The starting design is a 122-residue nanobody that sits against strands and neighbouring loops of its target, an SSCRP protein from leotiomyceta fungi. Every structure and binding effect described here is computed, not measured.

Target sequence: MHFSTASLLAVLSASAAAAEQMQINYYNDACSSYAGQVDVTWATKLYGGPDNCYNYHFGQFANIANCYEGRCLCNFFSGQNCGGNNIGQANNGGNCVQVQNAQSFACYYS

Starting nanobody: QVQLVESGGGSAQPGGSLRLSCAVSGSIDDNVFLGWFRQAPGKQRELVARIFVAFDVANYADSVKGRFTISRDNGWNTVYLQSNSLKPEDSAVYYCNVNAFSISRNVGYNYWGQGTQVTVSS

This is the structural model for those sequences.
Amino acid sequence: MHFSTASLLAVLSASAAAAEQMQINYYNDACSSYAGQVDVTWATKLYGGPDNCYNYHFGQFANIANCYEGRCLCNFFSGQNCGGNNIGQANNGGNCVQVQNAQSFACYYS
Amino acid sequence: QVQLVESGGGSAQPGGSLRLSCAVSGSIDDNVFLGWFRQAPGKQRELVARIFVAFDVANYADSVKGRFTISRDNGWNTVYLQSNSLKPEDSAVYYCNVNAFSISRNVGYNYWGQGTQVTVSS
Repeated sequence: MHFSTASLLAVLSASAAAAEQMQINYYNDACSSYAGQVDVTWATKLYGGPDNCYNYHFGQFANIANCYEGRCLCNFFSGQNCGGNNIGQANNGGNCVQVQNAQSFACYYS
Repeated sequence: QVQLVESGGGSAQPGGSLRLSCAVSGSIDDNVFLGWFRQAPGKQRELVARIFVAFDVANYADSVKGRFTISRDNGWNTVYLQSNSLKPEDSAVYYCNVNAFSISRNVGYNYWGQGTQVTVSS
């Protein structure tokens, strides 16, 4: 059996370290059993432009599992295009947010 | 205890401009949305624009992007909607809104102004 983890780690380190501002984890329970994630550089982009809103829904609960900036915050919305009501807010304190009714979200860092 | 008073509504010709203002009284922190919604007869109230104060980031409805600009003063006492290149479909009652979210209570609070009519002739 061969595992070239060193080669894989080198490639993944180069691409991952440059891109990510925060990691959102998704759960089907109250933030206990990891079910998926969104990295805020590929699936959801946070920036100061018109596309800072992403139409995405997964799972029942979410939190900010990792914040690679000084401050991270995400708002979850009941409508598409960050419309409707702000039904949940996560920060880098790791609070668990109910997202079953969210259709979009926007994230911010500083 | 937040009070919102809108002004600046009125009539405009197509292609004209109006500037809506909302005076916000009461104590609010920066973890709030300040914004504008509108409602035309027979339609649901829809988001026009809002700004998340903590990060000074604005979001706009697709129908107004490039034509409307939301802004606020440094003290968070007044929020503005500069509405340019007005169209008849922009005719509606415009409502100022403050939305605050309490993470500890896991609940949002909405405060609404009385509304100001904007009418763009066809």

Numbering runs sequentially along each chain, without an antibody scheme. In the binder's CDR1, N31 hydrogen-bonds to target Q89, and F33 rests on target N75, F77 and N86. In CDR2, R50 lies against target F77 and hydrogen-bonds to the target backbone at C82 and G84, while binder F52, F55 and V57 gather around target Y108. In CDR3, F101 and I103 cover the target from I87 towards N95.

Each candidate edits the baseline, meaning the best binder so far.

## Candidate 1

The edits are N to R at position 99 and I to P at position 103, both in CDR3. N99 grazes target N86, and I103 contacts target Q89, N91 and N95.

Compared with the baseline, this binder shows a large loss of predicted affinity. No reliable pose emerges. Proline may distort the loop, or arginine may crowd it.

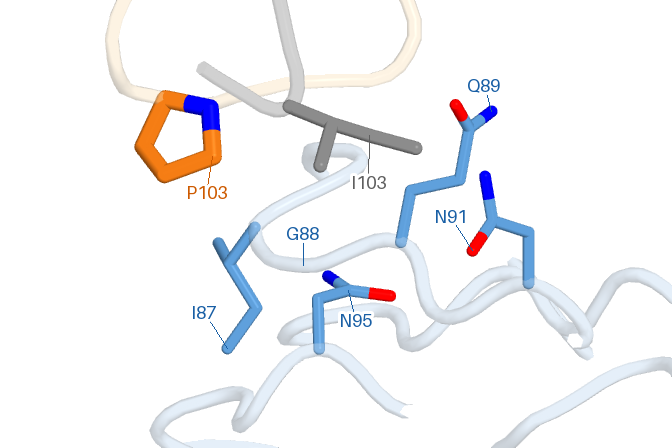
I to P at position 103, overlaid on the earlier pose near target Q89, N91 and N95, with the old side chain gray, the new one orange and target residues blue. Here and below, any dashes link polar atoms that lie close in one sampled model; the text counts only contacts that most of the models share.

## Candidate 2

N to S at position 31 comes with F to L at position 101. N31 hydrogen-bonds to target Q89, and F101 lies along target I87, G88 and Q89.

Predicted binding drops sharply, and the binder's placement becomes uncertain. Both side chains shrink, which may loosen the hold around target Q89.

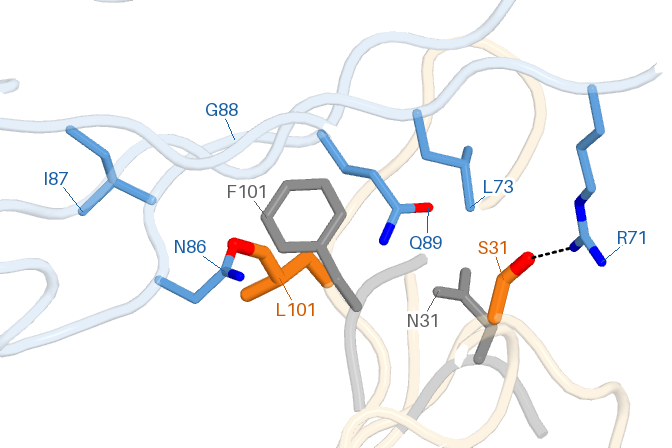
N to S at position 31 and F to L at position 101, near target I87, G88 and Q89.

## Candidate 3

CDR2 takes F to H at position 52 and F to D at position 55. F52 touches target L73 and Y108, and F55 touches target R71, Y108 and Y109.

The computed verdict is a badly impaired binder, with no dependable pose. Polar replacements probably suit this largely hydrophobic patch poorly, even with target R71 nearby as a potential partner for aspartate.

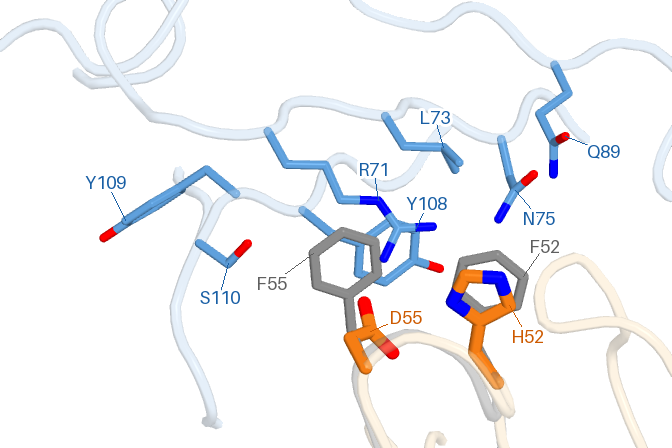
F to H at position 52 and F to D at position 55, overlaid on the earlier pose near target R71, L73 and Y108.

## Candidate 4

Here the edits are D to S at position 30, in CDR1, and F to L at position 55. D30 brushes target R71, while F55 rests on target R71, Y108 and Y109.

This sequence is predicted to bind far more loosely. Its contacts are unresolved, but leucine may be a poor substitute for a broad, flat ring.

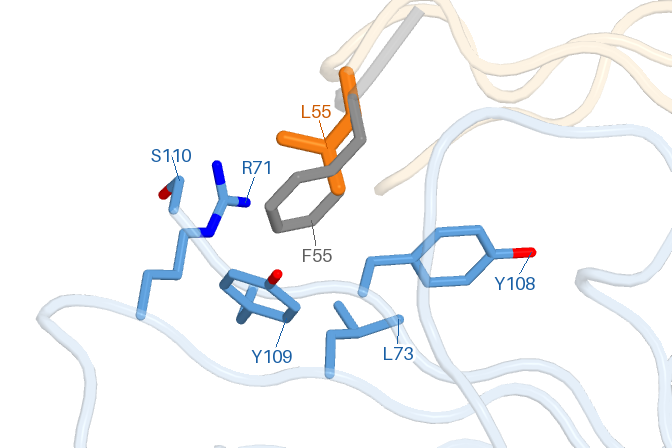
F to L at position 55, overlaid on the earlier pose near target R71, Y108 and Y109.

## Candidate 5

V to Q at position 57 joins R to S at position 105. V57 touches target Y108, while R105, in CDR3, has no lasting target contact.

Taken as a pair, the edits appear to favor binding in the model, and both enter the baseline. Q57 keeps the contact with target Y108 and also reaches target N52, hydrogen-bonding to it. The longer, amide-tipped side chain plausibly explains the gain, though a contribution from S105, which still lacks a steady partner, cannot be excluded.

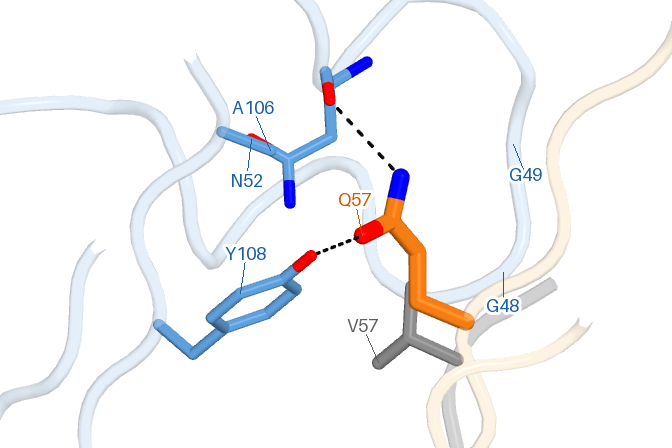
V to Q at position 57, near target N52 and Y108.

## Candidate 6

The edits are N to M at position 31 and F to I at position 55. N31 bonds to target Q89, and F55 meets target R71, Y108 and Y109.

Against the baseline, this binder shows a steep loss of predicted affinity and cannot be placed reliably. Methionine lacks the hydrogen-bonding amide and isoleucine lacks the ring, so either could be responsible.

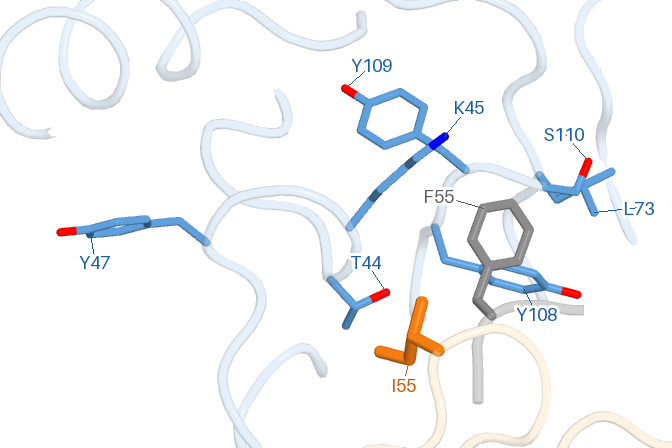
F to I at position 55, near target L73, Y108 and Y109.

## Candidate 7

F to H at position 33 accompanies F to A at position 55. F33 covers target N75, F77 and N86, and F55 covers target R71, Y108 and Y109.

Modelled binding falls heavily, leaving no trustworthy pose. A more polar ring in CDR1 and a mere methyl group in CDR2 may weaken two patches at once.

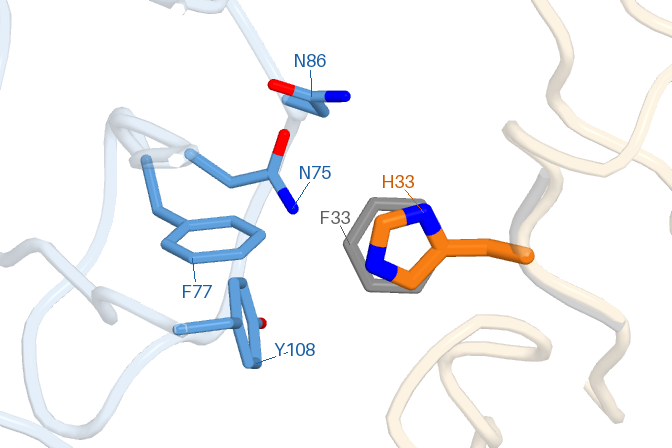
F to H at position 33, overlaid on the earlier pose near target N75, F77 and N86.

## Candidate 8

This candidate pairs F to L at position 55 with N to Q at position 99. F55 contacts target R71, Y108 and Y109, while N99 skims target N86.

The predicted verdict is a much poorer binder with an unsettled pose. Leucine at 55 has now fared badly beside two different edits, which casts suspicion on it without isolating it.

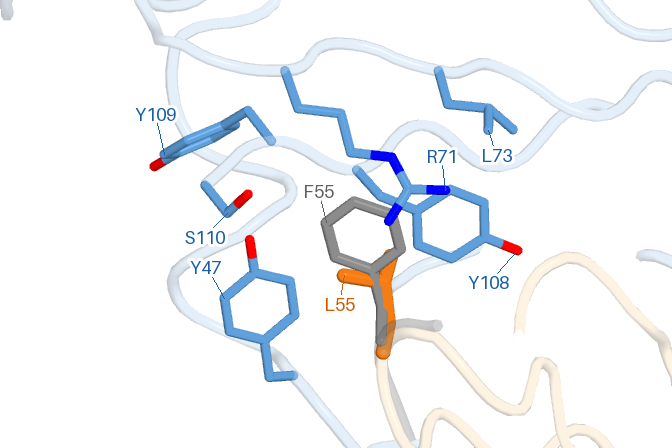
F to L at position 55, overlaid on the earlier pose near target R71, L73 and Y108.

## Candidate 9

The edits are D to I at position 30 and F to T at position 52. In this baseline, D30 forms a salt bridge with target R71, and F52 sits on target L73 and Y108.

The sequence is expected to bind much more weakly, and no clear pose results. Losing the charge pair, the ring's broad surface or both could account for it.

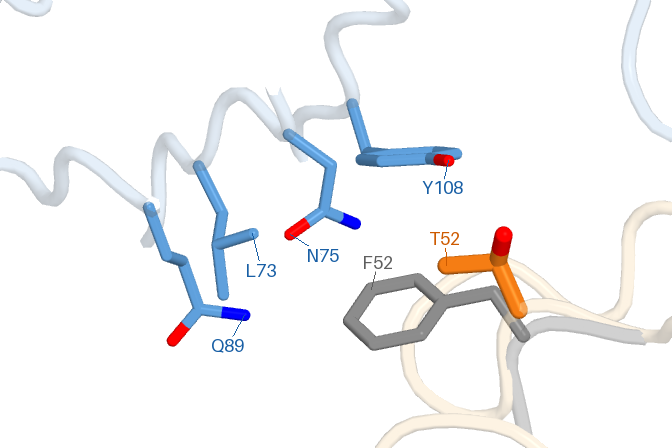
F to T at position 52, overlaid on the earlier pose near target L73 and Y108.

## Candidate 10

Q to L at position 57 comes with F to L at position 101. Q57 touches target Y108 and hydrogen-bonds to target N52, while F101 lies on target G88 and Q89.

Together, the edits appear to disfavor predicted binding strongly. L57 retains only target Y108, L101 contacts target N86 and G88, and binder F55 loses target R71. Leucine's inability to hydrogen-bond to target N52 is one likely cost, though the CDR3 shift may also matter.

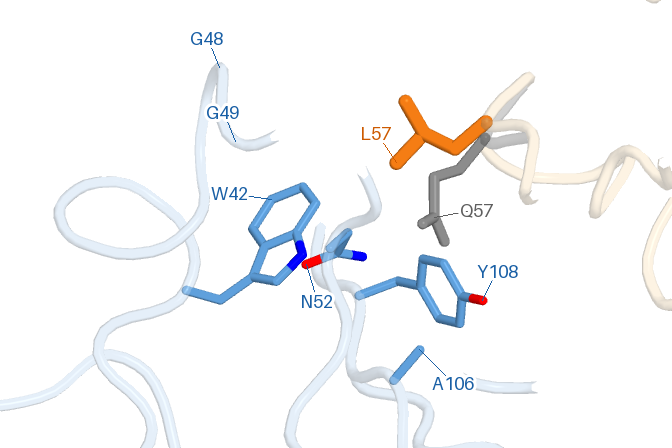
Q to L at position 57, near target N52 and Y108.

## Candidate 11

The edits are F to L at position 33 and F to V at position 55. F33 meets target N75, F77 and N86, and F55 meets target R71, Y108 and Y109.

Relative to the baseline, this binder shows a large loss of computed affinity. L33 keeps only target F77, and V55 only target Y108. Binder R50 comes off target F77, and binder I103 off target N91. Smaller side chains seem to underfill the interface, despite new contacts from binder F101 to target N86 and binder N110 to target N85.

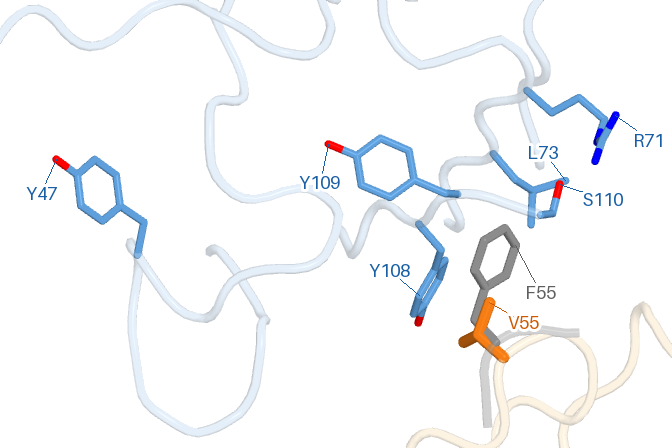
F to V at position 55, near target R71, Y108 and Y109.

## Candidate 12

A to L at position 54, in CDR2, joins F to I at position 101. A54 only just reaches target R71, and F101 rests on target G88 and Q89.

Predicted binding rises, and both edits carry forward. L54 lies against target R71, I101 meets target N86, and binder F52 gains target N75. Meanwhile, binder F55 leaves target R71 and binder I103 leaves target N91. Leucine may take over covering the arginine's hydrocarbon stem, but the two edits' effects cannot be separated.

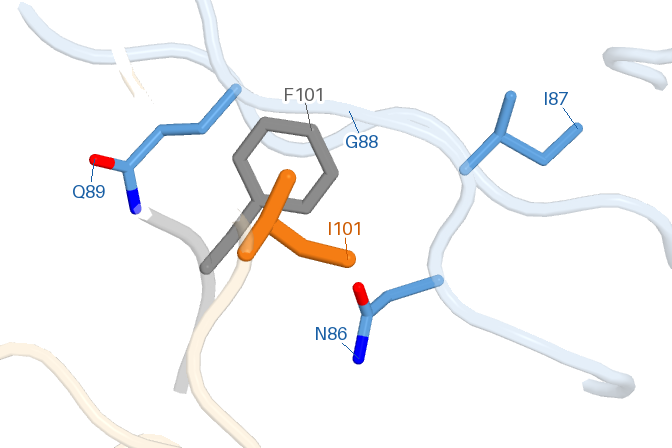
F to I at position 101, near target N86, G88 and Q89.

## Candidate 13

CDR2 takes F to D at position 52 and N to F at position 59. F52 now spans target L73, N75 and Y108, while N59 grazes target C82.

The computed verdict is a severely impaired binder with no credible placement. Burying a carboxylate against leucine and tyrosine is probably costly, and the added ring at 59 may also fit poorly.

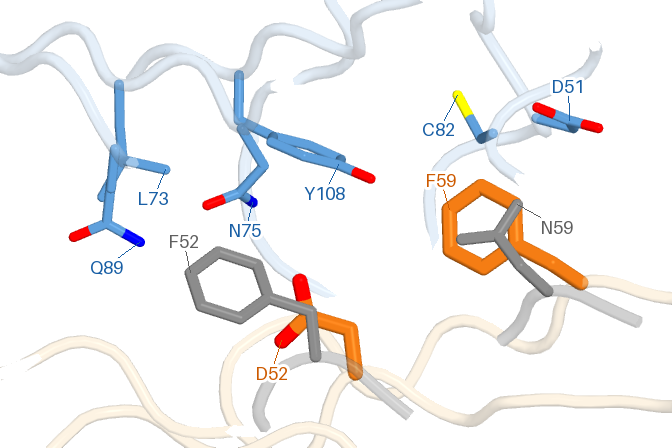
F to D at position 52 and N to F at position 59, near target L73, C82 and Y108.

## Candidate 14

The edits are Q to V at position 57 and N to D at position 99. In this baseline, Q57 hydrogen-bonds to target N52 and Y108, and N99 to target N86.

This sequence is predicted to bind more loosely. V57 merely rests on target Y108, and D99 hardly reaches target N86. Losing glutamine's hydrogen bonds is a plausible cause, consistent with candidate 5, although the new charge may contribute.

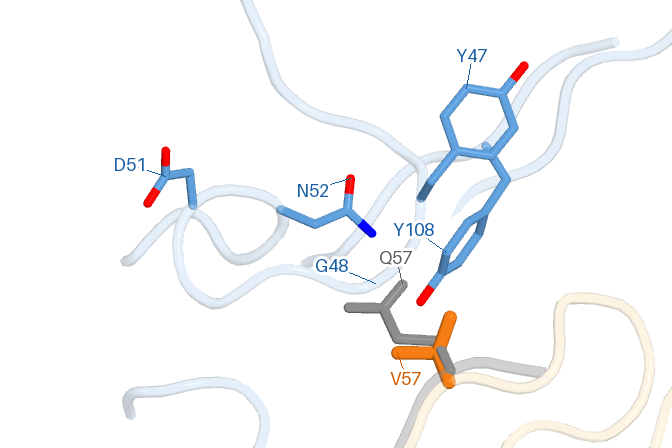
Q to V at position 57, near target N52 and Y108.

## Candidate 15

F to L at position 52 accompanies L to T at position 54. F52 contacts target L73, N75 and Y108, and L54 contacts target R71.

As a pair, these edits appear strongly unfavorable to modelled binding. The pose is uncertain, but both trim nonpolar surface from CDR2, which may leave it fitting loosely.

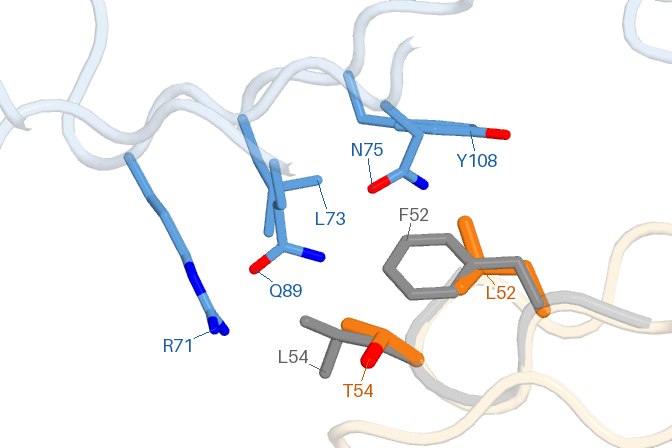
F to L at position 52 and L to T at position 54, overlaid on the earlier pose near target R71, L73 and Y108.

## Candidate 16

The edits are R to Y at position 50 and I to P at position 101. R50 lies on target F77 and bonds to the target backbone at C82 and G84, while I101 touches target N86.

Compared with the baseline, predicted affinity is far lower, with no reliable pose. Tyrosine probably cannot replace arginine's spread of hydrogen-bond donors, and proline may bend CDR3.

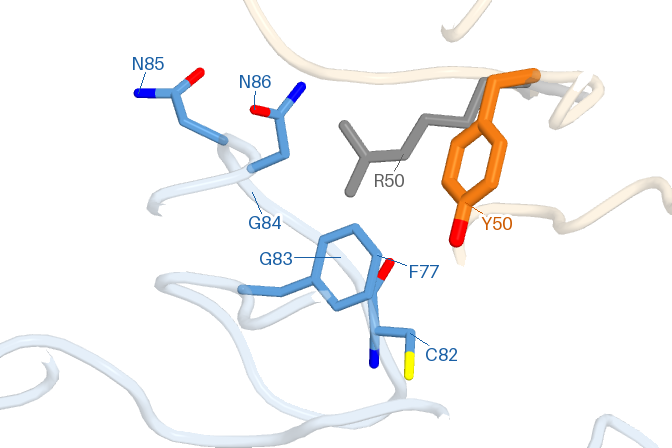
R to Y at position 50, overlaid on the earlier pose near target F77, C82 and G84.

## Candidate 17

N to R at position 31 joins L to V at position 54. N31 hydrogen-bonds to target Q89, and L54 leans on target R71.

Computed binding drops steeply, and the new contacts are unclear. Arginine may be too long for the site or repelled by target R71, while valine has less reach than leucine.

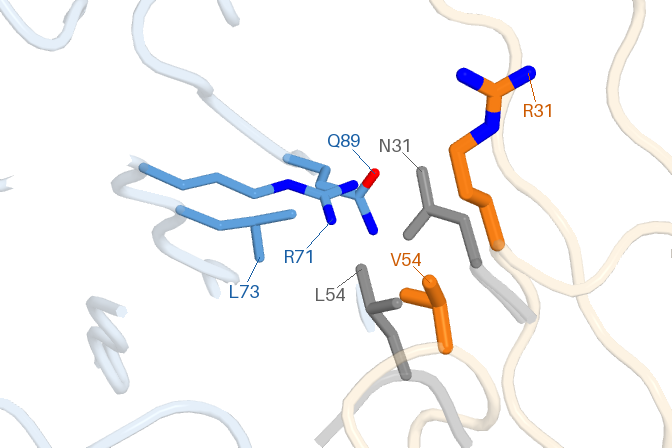
N to R at position 31 and L to V at position 54, near target R71, L73 and Q89.

## Candidate 18

The edits are L to P at position 54 and F to W at position 55. L54 touches target R71, and F55 touches target Y108.

The predicted verdict is a greatly weakened binder without a settled pose. Proline may reshape the CDR2 turn, or tryptophan may be too bulky despite being aromatic.

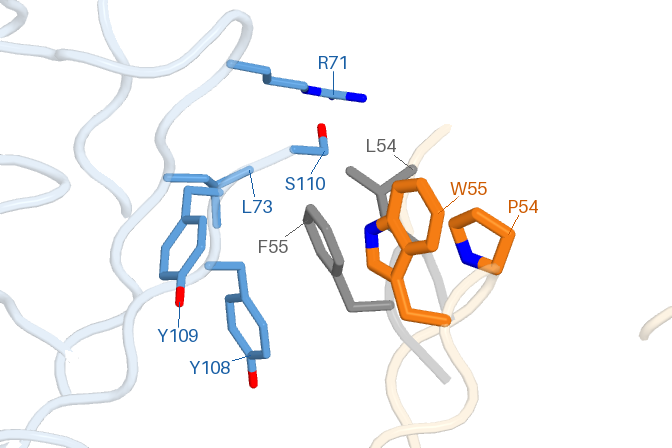
L to P at position 54 and F to W at position 55, overlaid on the earlier pose near target R71 and Y108.

## Candidate 19

CDR3 takes N to V at position 99 and N to G at position 106. N99 hydrogen-bonds to target N86, while N106 has no consistent target contact.

This sequence is predicted to bind more tightly and becomes the baseline. V99 only brushes target N86, but G106 makes a backbone-to-backbone hydrogen bond with target Q89. Binder I103 and S105 gain backbone hydrogen bonds to target N91 and N95, respectively. Glycine's flexibility may let the loop settle along the target strand, and valine's preference for an extended backbone may help.

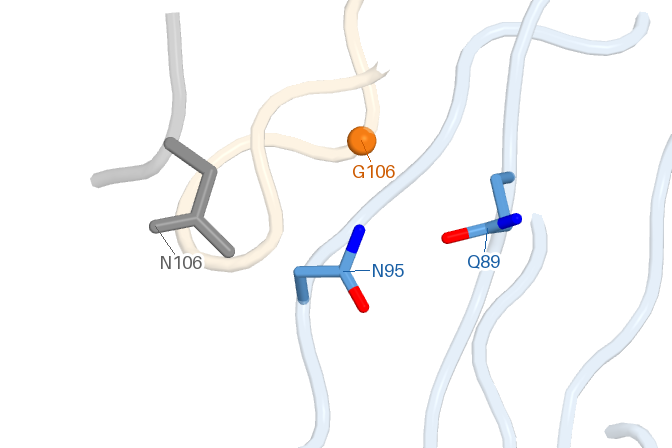
N to G at position 106, with the old binder overlaid on the new pose near target Q89 and N95.

## The resulting design

Candidate 19 is the best overall, and is predicted to bind far better than the start. It carries A to L at position 54, V to Q at 57, N to V at 99, F to I at 101, R to S at 105 and N to G at 106.

Final sequence: QVQLVESGGGSAQPGGSLRLSCAVSGSIDDNVFLGWFRQAPGKQRELVARIFVLFDQANYADSVKGRFTISRDNGWNTVYLQSNSLKPEDSAVYYCNVVAISISSGVGYNYWGQGTQVTVSS

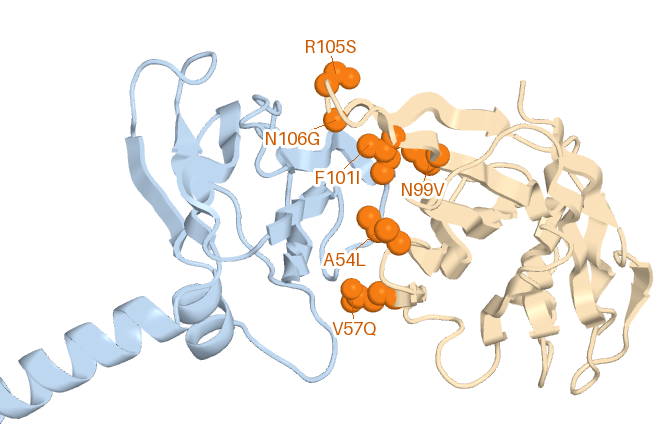
The whole final complex, with the target pale blue, the binder pale orange and side chains that differ from the start as orange spheres.

## What this target wants

The predictions favor an aromatic core on the binder: F33 over target N75, F77 and N86, and F52 and F55 over target L73 and Y108. Around it they favor polar side chains of suitable reach: N31 for target Q89, R50 for the target backbone at C82 and G84, and Q57 for target Y108 and the backbone of target N52. Framework L47 adds a contact with target G83. Binder L54 arrives with a gain, although its contact with target R71 is not among the final design's main ones.

In CDR3, the favored arrangement has I101 against target Q89 and backbone hydrogen bonds at binder positions 103, 105 and 106, with small residues at the latter two.

Since all edits come in pairs, rules for single positions are inferences. With that caveat, the predictions argue against replacing binder F33, F52 or F55, even with other hydrophobic residues, against giving up the hydrogen bonds at 31, 50 and 57, and against putting proline into the contacting loops.